Reading an Antibody Interface with FAD Synthase

The target is FAD synthase, the enzyme that makes the cofactor FAD, from the Patescibacteria group. The site considered here spans loops and helices and mixes charged, polar and hydrophobic side chains.

Target sequence: MKTVITFGTFDIFHKGHQSYLEQAKKLGNYLVVVVARDKTVEMVKNQKSVNSEQERIRTIKNNKISDKVILGNLRNKYAAIKKYKPTVIALGYDQKVNLAELKEKLKEFNLQIKIVRMKSYKPEIYKSSKLKDKL

The binder is an antibody Fv, the paired variable domains of a heavy chain (HC) and a light chain (LC).

Starting design: VH: QVQLVQSGAEVKKPGASVKVSCKAFGYDFEFNFMHWVRQAPGQGLEWVGWIIVENGKTRYAQKFQGRVTMTRDTSISTAYMELSRLRSDDTAVYYCARSNILNLPKLDSWGQGTMVTVSS VL: DIQMTQSPSSVSASVGDRVTIACQASQYVSKSLNWYQQRPGKAPQLLIYAANKLQSGVPSRFSGSGSGTDFTLTINSLQPEDFATYYCQQNYSHRPTFGGGTKLEIK

Co-folded model of the target and the binder:
């Protein structure tokens, strides 16, 4: 079994999210999706999500790409990695991640995990906010 | 360039309904919130609600819950707001305004406004 | 809903003056606060988003500051085209609310 784990908010599900999950699934044969908690979204994004964590979980399950969908851990953001011991961690194209901290935690857990970034889907559409704000 | 063009002024009697349209040009319609904001004569701005164009999900201000319906037709890039059981205090200019789902939340493009007059 | 209180409700000023408009939220909104300008007979236009970021095309004499509950719009060296009504608006909860407005009039 080649387990892939991925993380995201998935607030308003769209084709970019679908492409992301499809790419992640292809890196293995069992995909675990960790959905950000409502409180985590407020702290990280400085805004509430439109959809509750339960609605976001339901939407991802109904998409039928993933094999398991779970809520993130409020106290330990690495809890799912330690529990599922994935072969691959799939990250979004431009997802902000403290890679130094992650790699240190993987050493601490004595885990050999490949970290792979997914390709962007129609980046002219799904990255327009950064381009418009800078222009 | 982004442009929102609204339907023309309406005069209605109390108890009637009104449906205002907002046609969008110059951007991908489906990746946006469309908001509706009204302004009574001499008064400030009041948020009525929004619709997520891609999936049709709506959220309305509490005072309009049960009287407002927001819809869209993606084939013609048009959003609609229908307000029922009109009262004289519904007299206002009604604006559509968009925010991109992928951007920081801001109403960065506004329609020209539609005057709705409710007179007895 | 989050109530937004603007002060003053009106201000009279001269070309070249510096004007400060305050906005207070009834609860924490982080930096999810926008400022709009509305000239008479026109639709509102976005000036500032995320508390302190200028929208494209907005002159640098406009600035915003604040976080949490207390926010300020500052206009340095007023120009004739700046005489308008200004609104703050939060979108922290995806149920946006506007301040009551501040009318800036020529003295």
């Amino acid at each position: 079994m080649k387990t892939v784990i991925t993380f995201g908010t998935f607030d308003i599900f769209h084709k970019g999210h679908q492409s992301y999950l499809e790419q992640a699934k292809k890196l293995g044969n069992y995909l675990v999706v960790v959905v950000a908690r409502d409180k985590t979204v407020e702290m990280v994004k400085n805004q509430k999500s439109v959809n509750s964590e339960q609605e976001r979980i339901r939407t991802i399950k109904n998409n039928k790409i993933s094999d398991k969908v779970i809520l993130g851990n409020l106290r330990n953001k690495y809890a799912a990695i330690k529990k599922y011991k994935p072969t691959v961690i799939a990250l979004g194209y431009d997802q902000k991640v403290n890679l130094a901290e992650l790699k240190e935690k993987l050493k601490e857990f004595n885990l050999q995990i490949k970290i792979v970034r997914m390709k962007s889907y129609k980046p002219e559409i799904y990255k327009s906010s950064k381009l418009k704000d800078k222009l | 360039q982004v442009q929102l063009v609204q339907s023309g002024a309406e005069v209605k009697k109390p108890g009637a309904s009104v449906k205002v349209s907002c046609k969008a040009f110059g951007y991908d319609f489906e990746f946006n919130f469309m908001h509706w904001v009204r302004q009574a004569p001499g008064q400030g701005l009041e948020w009525v609600g929004w619709i997520i164009v891609e999936n049709g999900k709506t959220r309305y201000a509490q005072k309009f819950q049960g009287r407002v319906t927001m819809t869209r037709d993606t084939s013609i890039s048009t959003a609609y707001m229908e307000l029922s059981r009109l009262r004289s205090d519904d007299t206002a200019v009604y604006y559509c305004a968009r925010s991109n789902i992928l951007n920081l939340p801001k109403l960065d493009s506004w329609g020209q406004g539609t005057m709705v007059t409710v007179s007895s | 809903d989050i109530q937004m209180t603007q002060s003053p409700s009106s201000v009279s000023a001269s070309v070249g003056d510096r004007v400060t408009i305050a906005c207070q939220a009834s609860q924490y909104v982080s930096k999810s606060l926008n400022w709009y300008q509305q000239r008479p007979g026109k639709a509102p236009q976005l000036l500032i988003y995320a508390a302190n970021k200028l929208q494209s095309g907005v002159p640098s004499r406009f600035s915003g500051s604040g976080s949490g509950t207390d926010f300020t719009l500052t206009i340095n060296s007023l120009q004739p085209e700046d005489f308008a009504t200004y609104y703050c608006q939060q979108n922290y909860s995806h149920r946006p609310t506007f301040g009551g407005g501040t009318k800036l009039e020529i003295k």

Every structure and binding outcome here comes from computation, not measurement. Binder residues carry an HC or LC prefix, and unprefixed residues belong to the target. Numbering runs sequentially along each chain rather than following an antibody scheme. Each variant is made from the best design so far and compared with it.

1. Does HC N103L reduce binding to the target? No, predicted binding holds. In CDR-H3, the third heavy-chain binding loop, the asparagine rests against S129 and hydrogen-bonds to it. Leucine's side chain cannot make that bond and only grazes K130 and L131, so the S129 contact appears dispensable. The starting design stays.

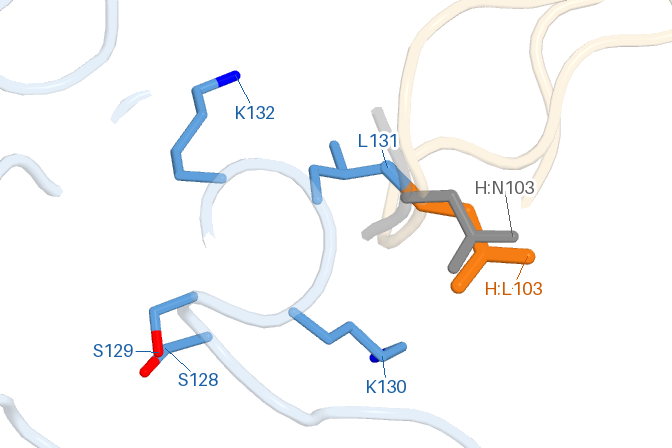
HC N103L beside target S128 to K132, with the old side chain gray, the new one orange and target residues blue. In every panel, a dashed line is a polar contact in that particular model; the discussion ignores those that don't recur across predictions.

2. Does the variant with LC Y92Q and LC H94L outperform the starting design? No, it is predicted to underperform badly. In CDR-L3, the tyrosine hydrogen-bonds to E42, lies along N46, Q47 and K48, and pairs its backbone with that of K48. The histidine touches Q47 and V50 and hydrogen-bonds to Q47 and the K48 backbone. With both rings replaced, the binder cannot be placed reliably, which suggests that at least one anchors it. Neither mutation is kept.

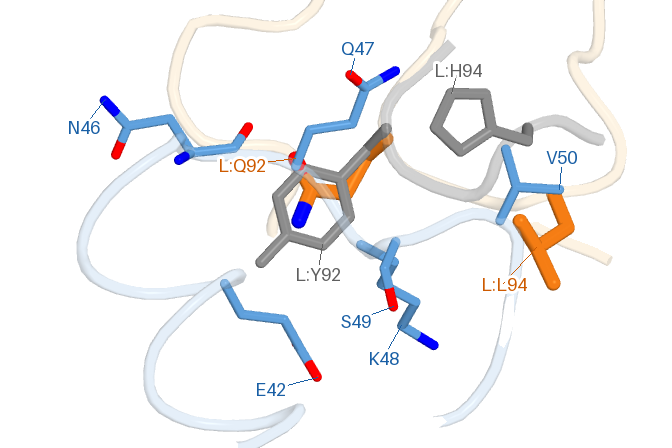
LC Y92Q and LC H94L, laid onto the earlier design's pose, with target E42 and N46 to V50.

3. Is LC S56Q with LC H94L a gain, a loss or neutral for binding? A large predicted loss, and both are dropped. The binder's placement is again uncertain. LC S56, in CDR-L2, has no lasting target contact, so suspicion falls on losing the histidine, whose side-chain hydrogen bonds leucine cannot supply, though that mutation is not tested alone.

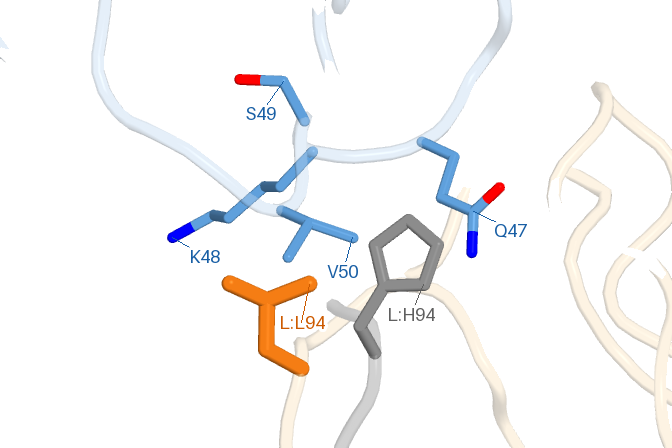
LC H94L with target Q47, K48, S49 and V50.

4. Could HC F31Y with HC N103R give the binder a tighter hold? Yes, a tighter hold is predicted. In CDR-H1, tyrosine keeps phenylalanine's contact with I125 and Y126 and, now bearing a hydroxyl, hydrogen-bonds to Y126. The arginine leaves S129 and brushes K132 and D133, bringing positive charge near an acid. Elsewhere, LC S32 and the LC Y92 backbone gain hydrogen bonds to Q47. Either mutation could be responsible, and both carry forward.

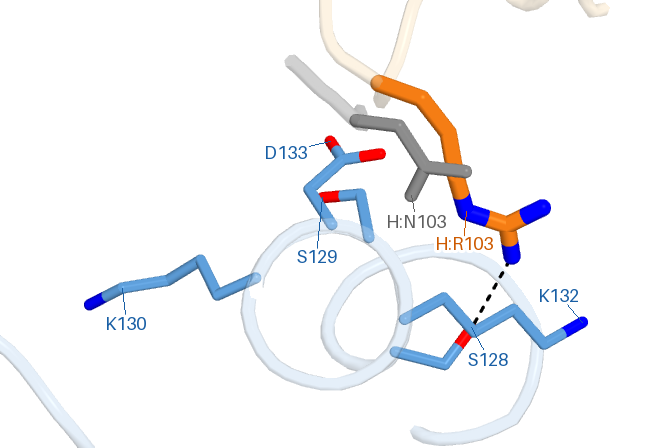
HC N103R with target S128, S129, K130, K132 and D133.

5. What is the impact of HC K57N with HC L104N on binding strength? Computed strength decreases. The lysine in CDR-H2 hydrogen-bonds to N51 and forms a salt bridge with E55, while the leucine in CDR-H3 lies against D133 and makes a backbone hydrogen bond to it. Neither asparagine keeps a consistent contact. Losing the long, positive lysine is a plausible cause, although the effects are not separated. Both mutations are discarded.

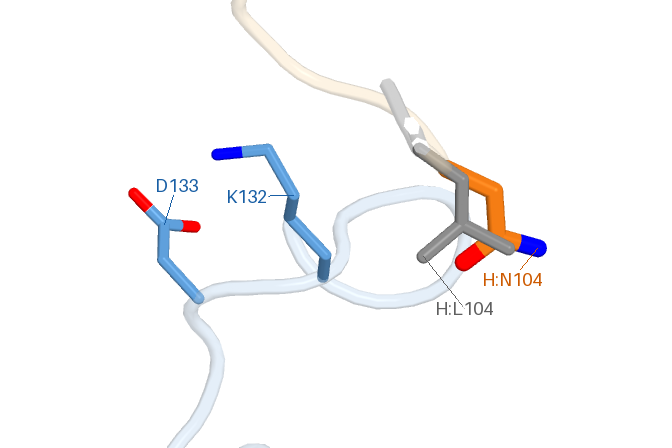
HC L104N with target K132 and D133.

6. Does LC N91I with LC S93D reduce binding? No, it increases predicted binding. Little changes at these CDR-L3 positions: isoleucine keeps the backbone hydrogen bond to Q47, and aspartate, like serine, only skims Q47 and K48. Farther off, HC L102 and HC L104 pair their backbones with those of L135 and D133, and LC K53 gains a salt bridge to D133. The binder may settle differently, but local contacts do not explain the gain. Both mutations are kept.

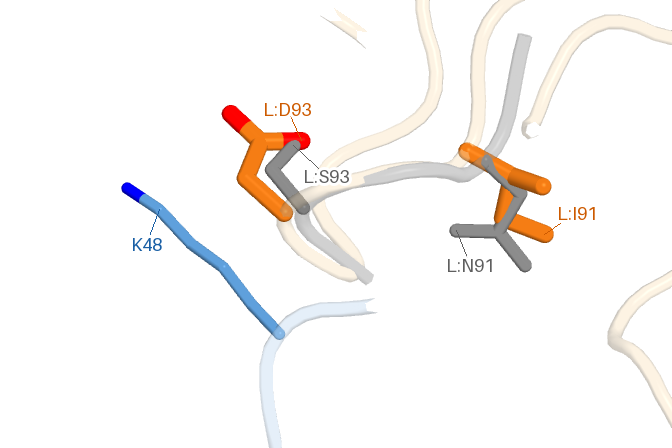
LC N91I and LC S93D with target K48.

7. Does the HC L104P variant outperform the best design so far? No, they are predicted to perform alike. Proline, which has no backbone NH, gives up leucine's packing and backbone bond with D133. HC L102 also loses its bond to L135, and LC Y49 parts from D133. The contacts do not explain why this costs so little. Leucine stays.

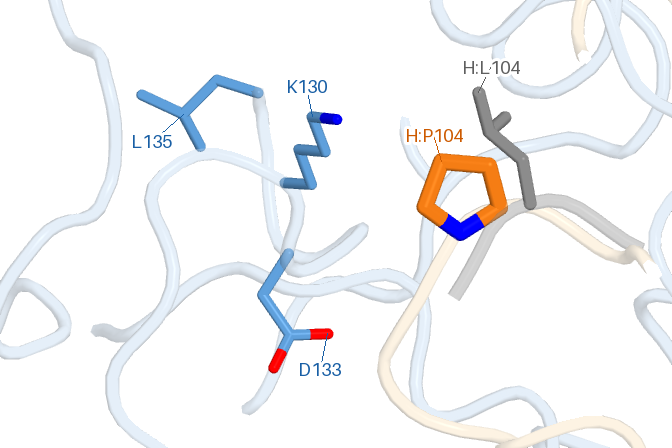
HC L104P with target K130, D133 and L135.

8. Is HC N55D a gain, a loss or neutral for binding? Neutral, by prediction. This CDR-H2 asparagine only grazes I12, and aspartate makes no lasting contact, as suits a tolerant position at the rim. Other shifts may offset one another: HC E54 settles against H14, while HC Y31 loses its hydrogen bond to Y126. The mutation is not kept.

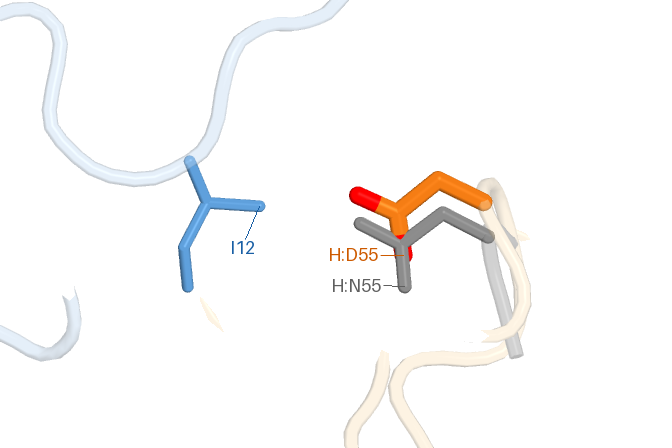
HC N55D with target I12.

9. Could LC D93E give the binder a tighter hold? No, the modelled hold is far looser. Glutamate is one carbon longer, and turns a glancing contact with K48 into packing and a salt bridge. That looks attractive, but LC S32 loses its bond to Q47, LC K53 its bridge to D133, and HC L102 its contact with H14. Reaching K48 may shift the binder unfavorably, though the size of the loss is unexplained. Aspartate stays.

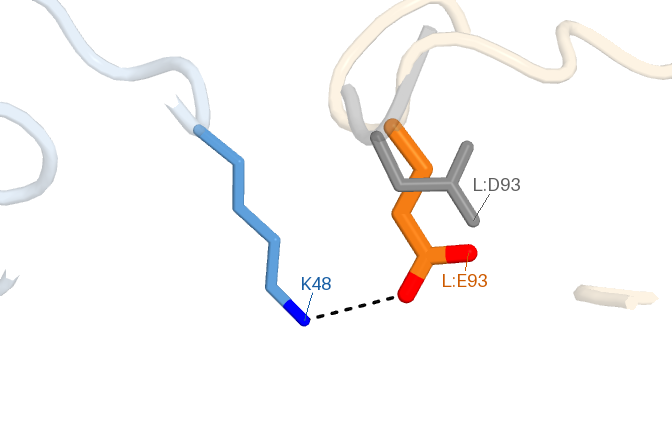
LC D93E with target K48.

10. How does HC K57H with HC L102G affect binding strength? Predicted strength decreases. Shorter and mostly uncharged, histidine loses lysine's links to N51 and E55. In CDR-H3, glycine gives up leucine's packing against H14, I125, Y126 and L131, along with the backbone bond to L135, and may loosen the loop. Either loss could account for the result, and neither mutation is kept.

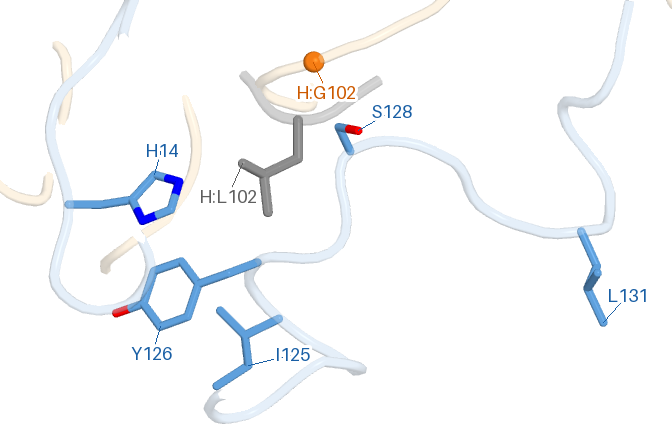
HC L102G with target H14, I125, Y126, S128 and L131.

11. Does HC E54I reduce binding to the target? No, computed binding increases. The CDR-H2 glutamate hardly reaches H14, whereas isoleucine sits against it, and HC Y31 now does too. A branched hydrocarbon probably covers the histidine ring better than a charged group that prefers water. HC K57 and HC R103 also gain packing, on V50 and D133, although LC Y49 and LC K53 lose polar links to D133. The mutation carries forward.

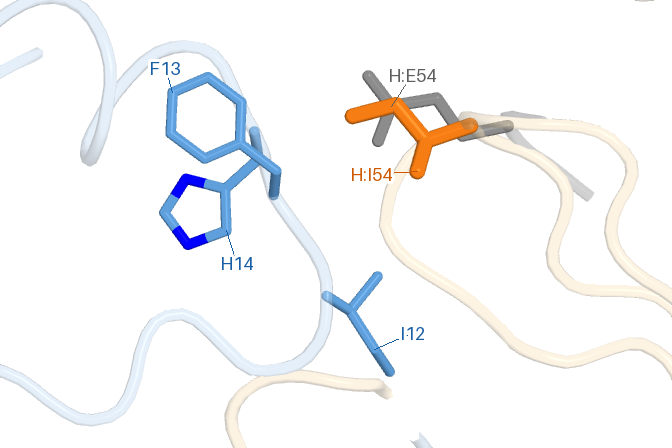
HC E54I with target I12, F13 and H14.

12. Does the LC D93F variant outperform the best design so far? No, it is predicted to underperform. Phenylalanine presses against K48, which aspartate only skims, but HC K57 and HC R59 lose contacts with V50, and LC S30 with N46. As with glutamate, a larger side chain seems to gain locally at the expense of the surrounding fit. Aspartate is retained.

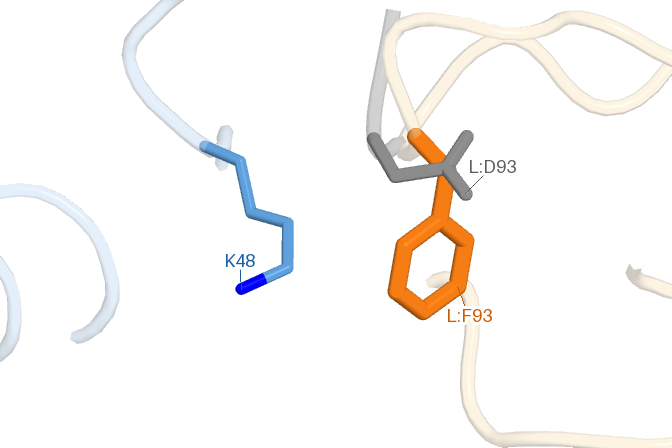
LC D93F with target K48.

13. Is HC L104Y with LC Y92H a gain, a loss or neutral? A predicted loss. The new HC tyrosine abandons leucine's contacts with D133 and L135 and merely brushes Q47. The LC histidine keeps the bonds to E42 and the K48 backbone, but trades packing on N46 for a hydrogen bond to its backbone. Since proline is tolerated at HC 104, the cause may be tyrosine's bulk there or the smaller ring at LC 92. Both mutations are dropped.

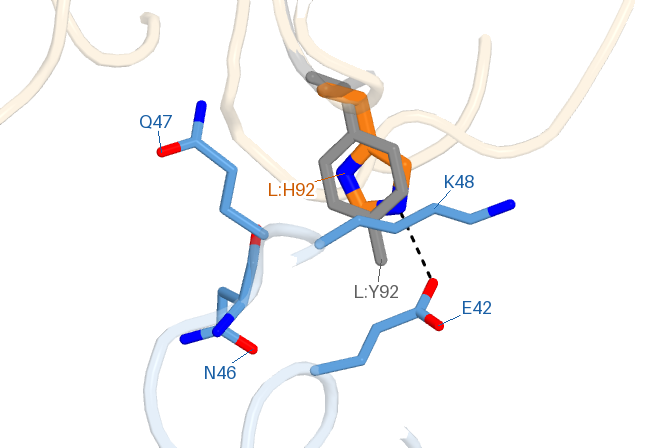
LC Y92H with target E42, N46, Q47 and K48.

14. Could HC R103Q with LC Y92H give the binder a tighter hold? No, a far looser hold is expected. By now the arginine lies against D133 and forms a salt bridge with it. Neutral glutamine does neither, and the neighboring backbone bonds to D133 and L135 disappear. Histidine again keeps most of tyrosine's contacts but not the packing on N46. The lost charge pair may matter, but neither mutation is isolated, and neither is kept.

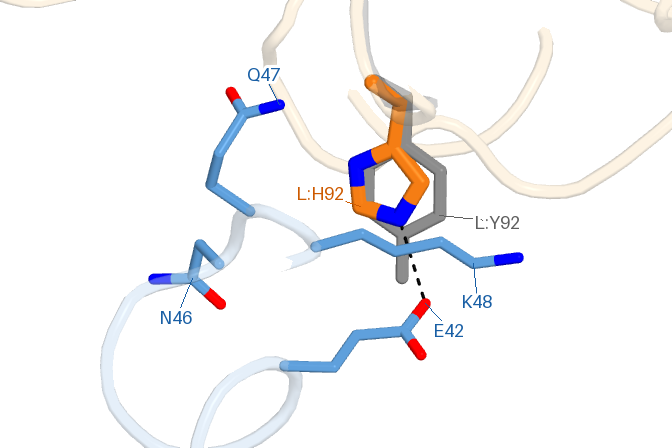
LC Y92H shown against target E42, N46, Q47 and K48.

The best design overall is variant 11, which carries HC F31Y, HC E54I, HC N103R, LC N91I and LC S93D. It is predicted to bind far better than the start, with a confidently modelled interface.

Final design: VH: QVQLVQSGAEVKKPGASVKVSCKAFGYDFEYNFMHWVRQAPGQGLEWVGWIIVINGKTRYAQKFQGRVTMTRDTSISTAYMELSRLRSDDTAVYYCARSNILRLPKLDSWGQGTMVTVSS VL: DIQMTQSPSSVSASVGDRVTIACQASQYVSKSLNWYQQRPGKAPQLLIYAANKLQSGVPSRFSGSGSGTDFTLTINSLQPEDFATYYCQQIYDHRPTFGGGTKLEIK

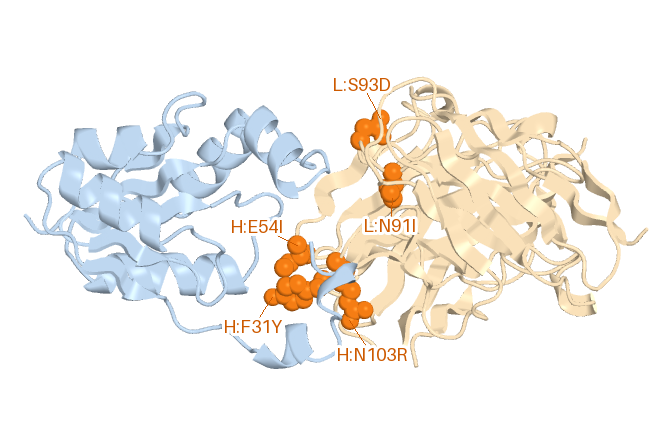
The whole final complex, with the target pale blue, the binder pale orange and side chains that differ from the start as orange spheres.

What does this target want from a binder? Along the loop from N46 to V50, the predictions favor rings that can hydrogen-bond, LC Y92 and LC H94, with LC I91 and a short LC D93 alongside. Around I12, H14 and V50, they favor hydrophobic and aromatic cover from HC Y31, HC F33, HC W50, HC I52, HC I54, HC I101 and HC L102, of which only HC I54 is supported by a single mutation. The acids E55 and D133 are met by long, positive side chains: HC K57 for the first, HC R103 and HC K106 for the second.

The predictions tolerate aspartate at HC 55 and proline at HC 104. They disfavor larger side chains at LC 93, even one that adds a salt bridge. On the less certain evidence of paired mutations, they also argue against replacing LC Y92 or LC H94, removing the side chain of HC L102, or giving up the charge of HC K57 or HC R103.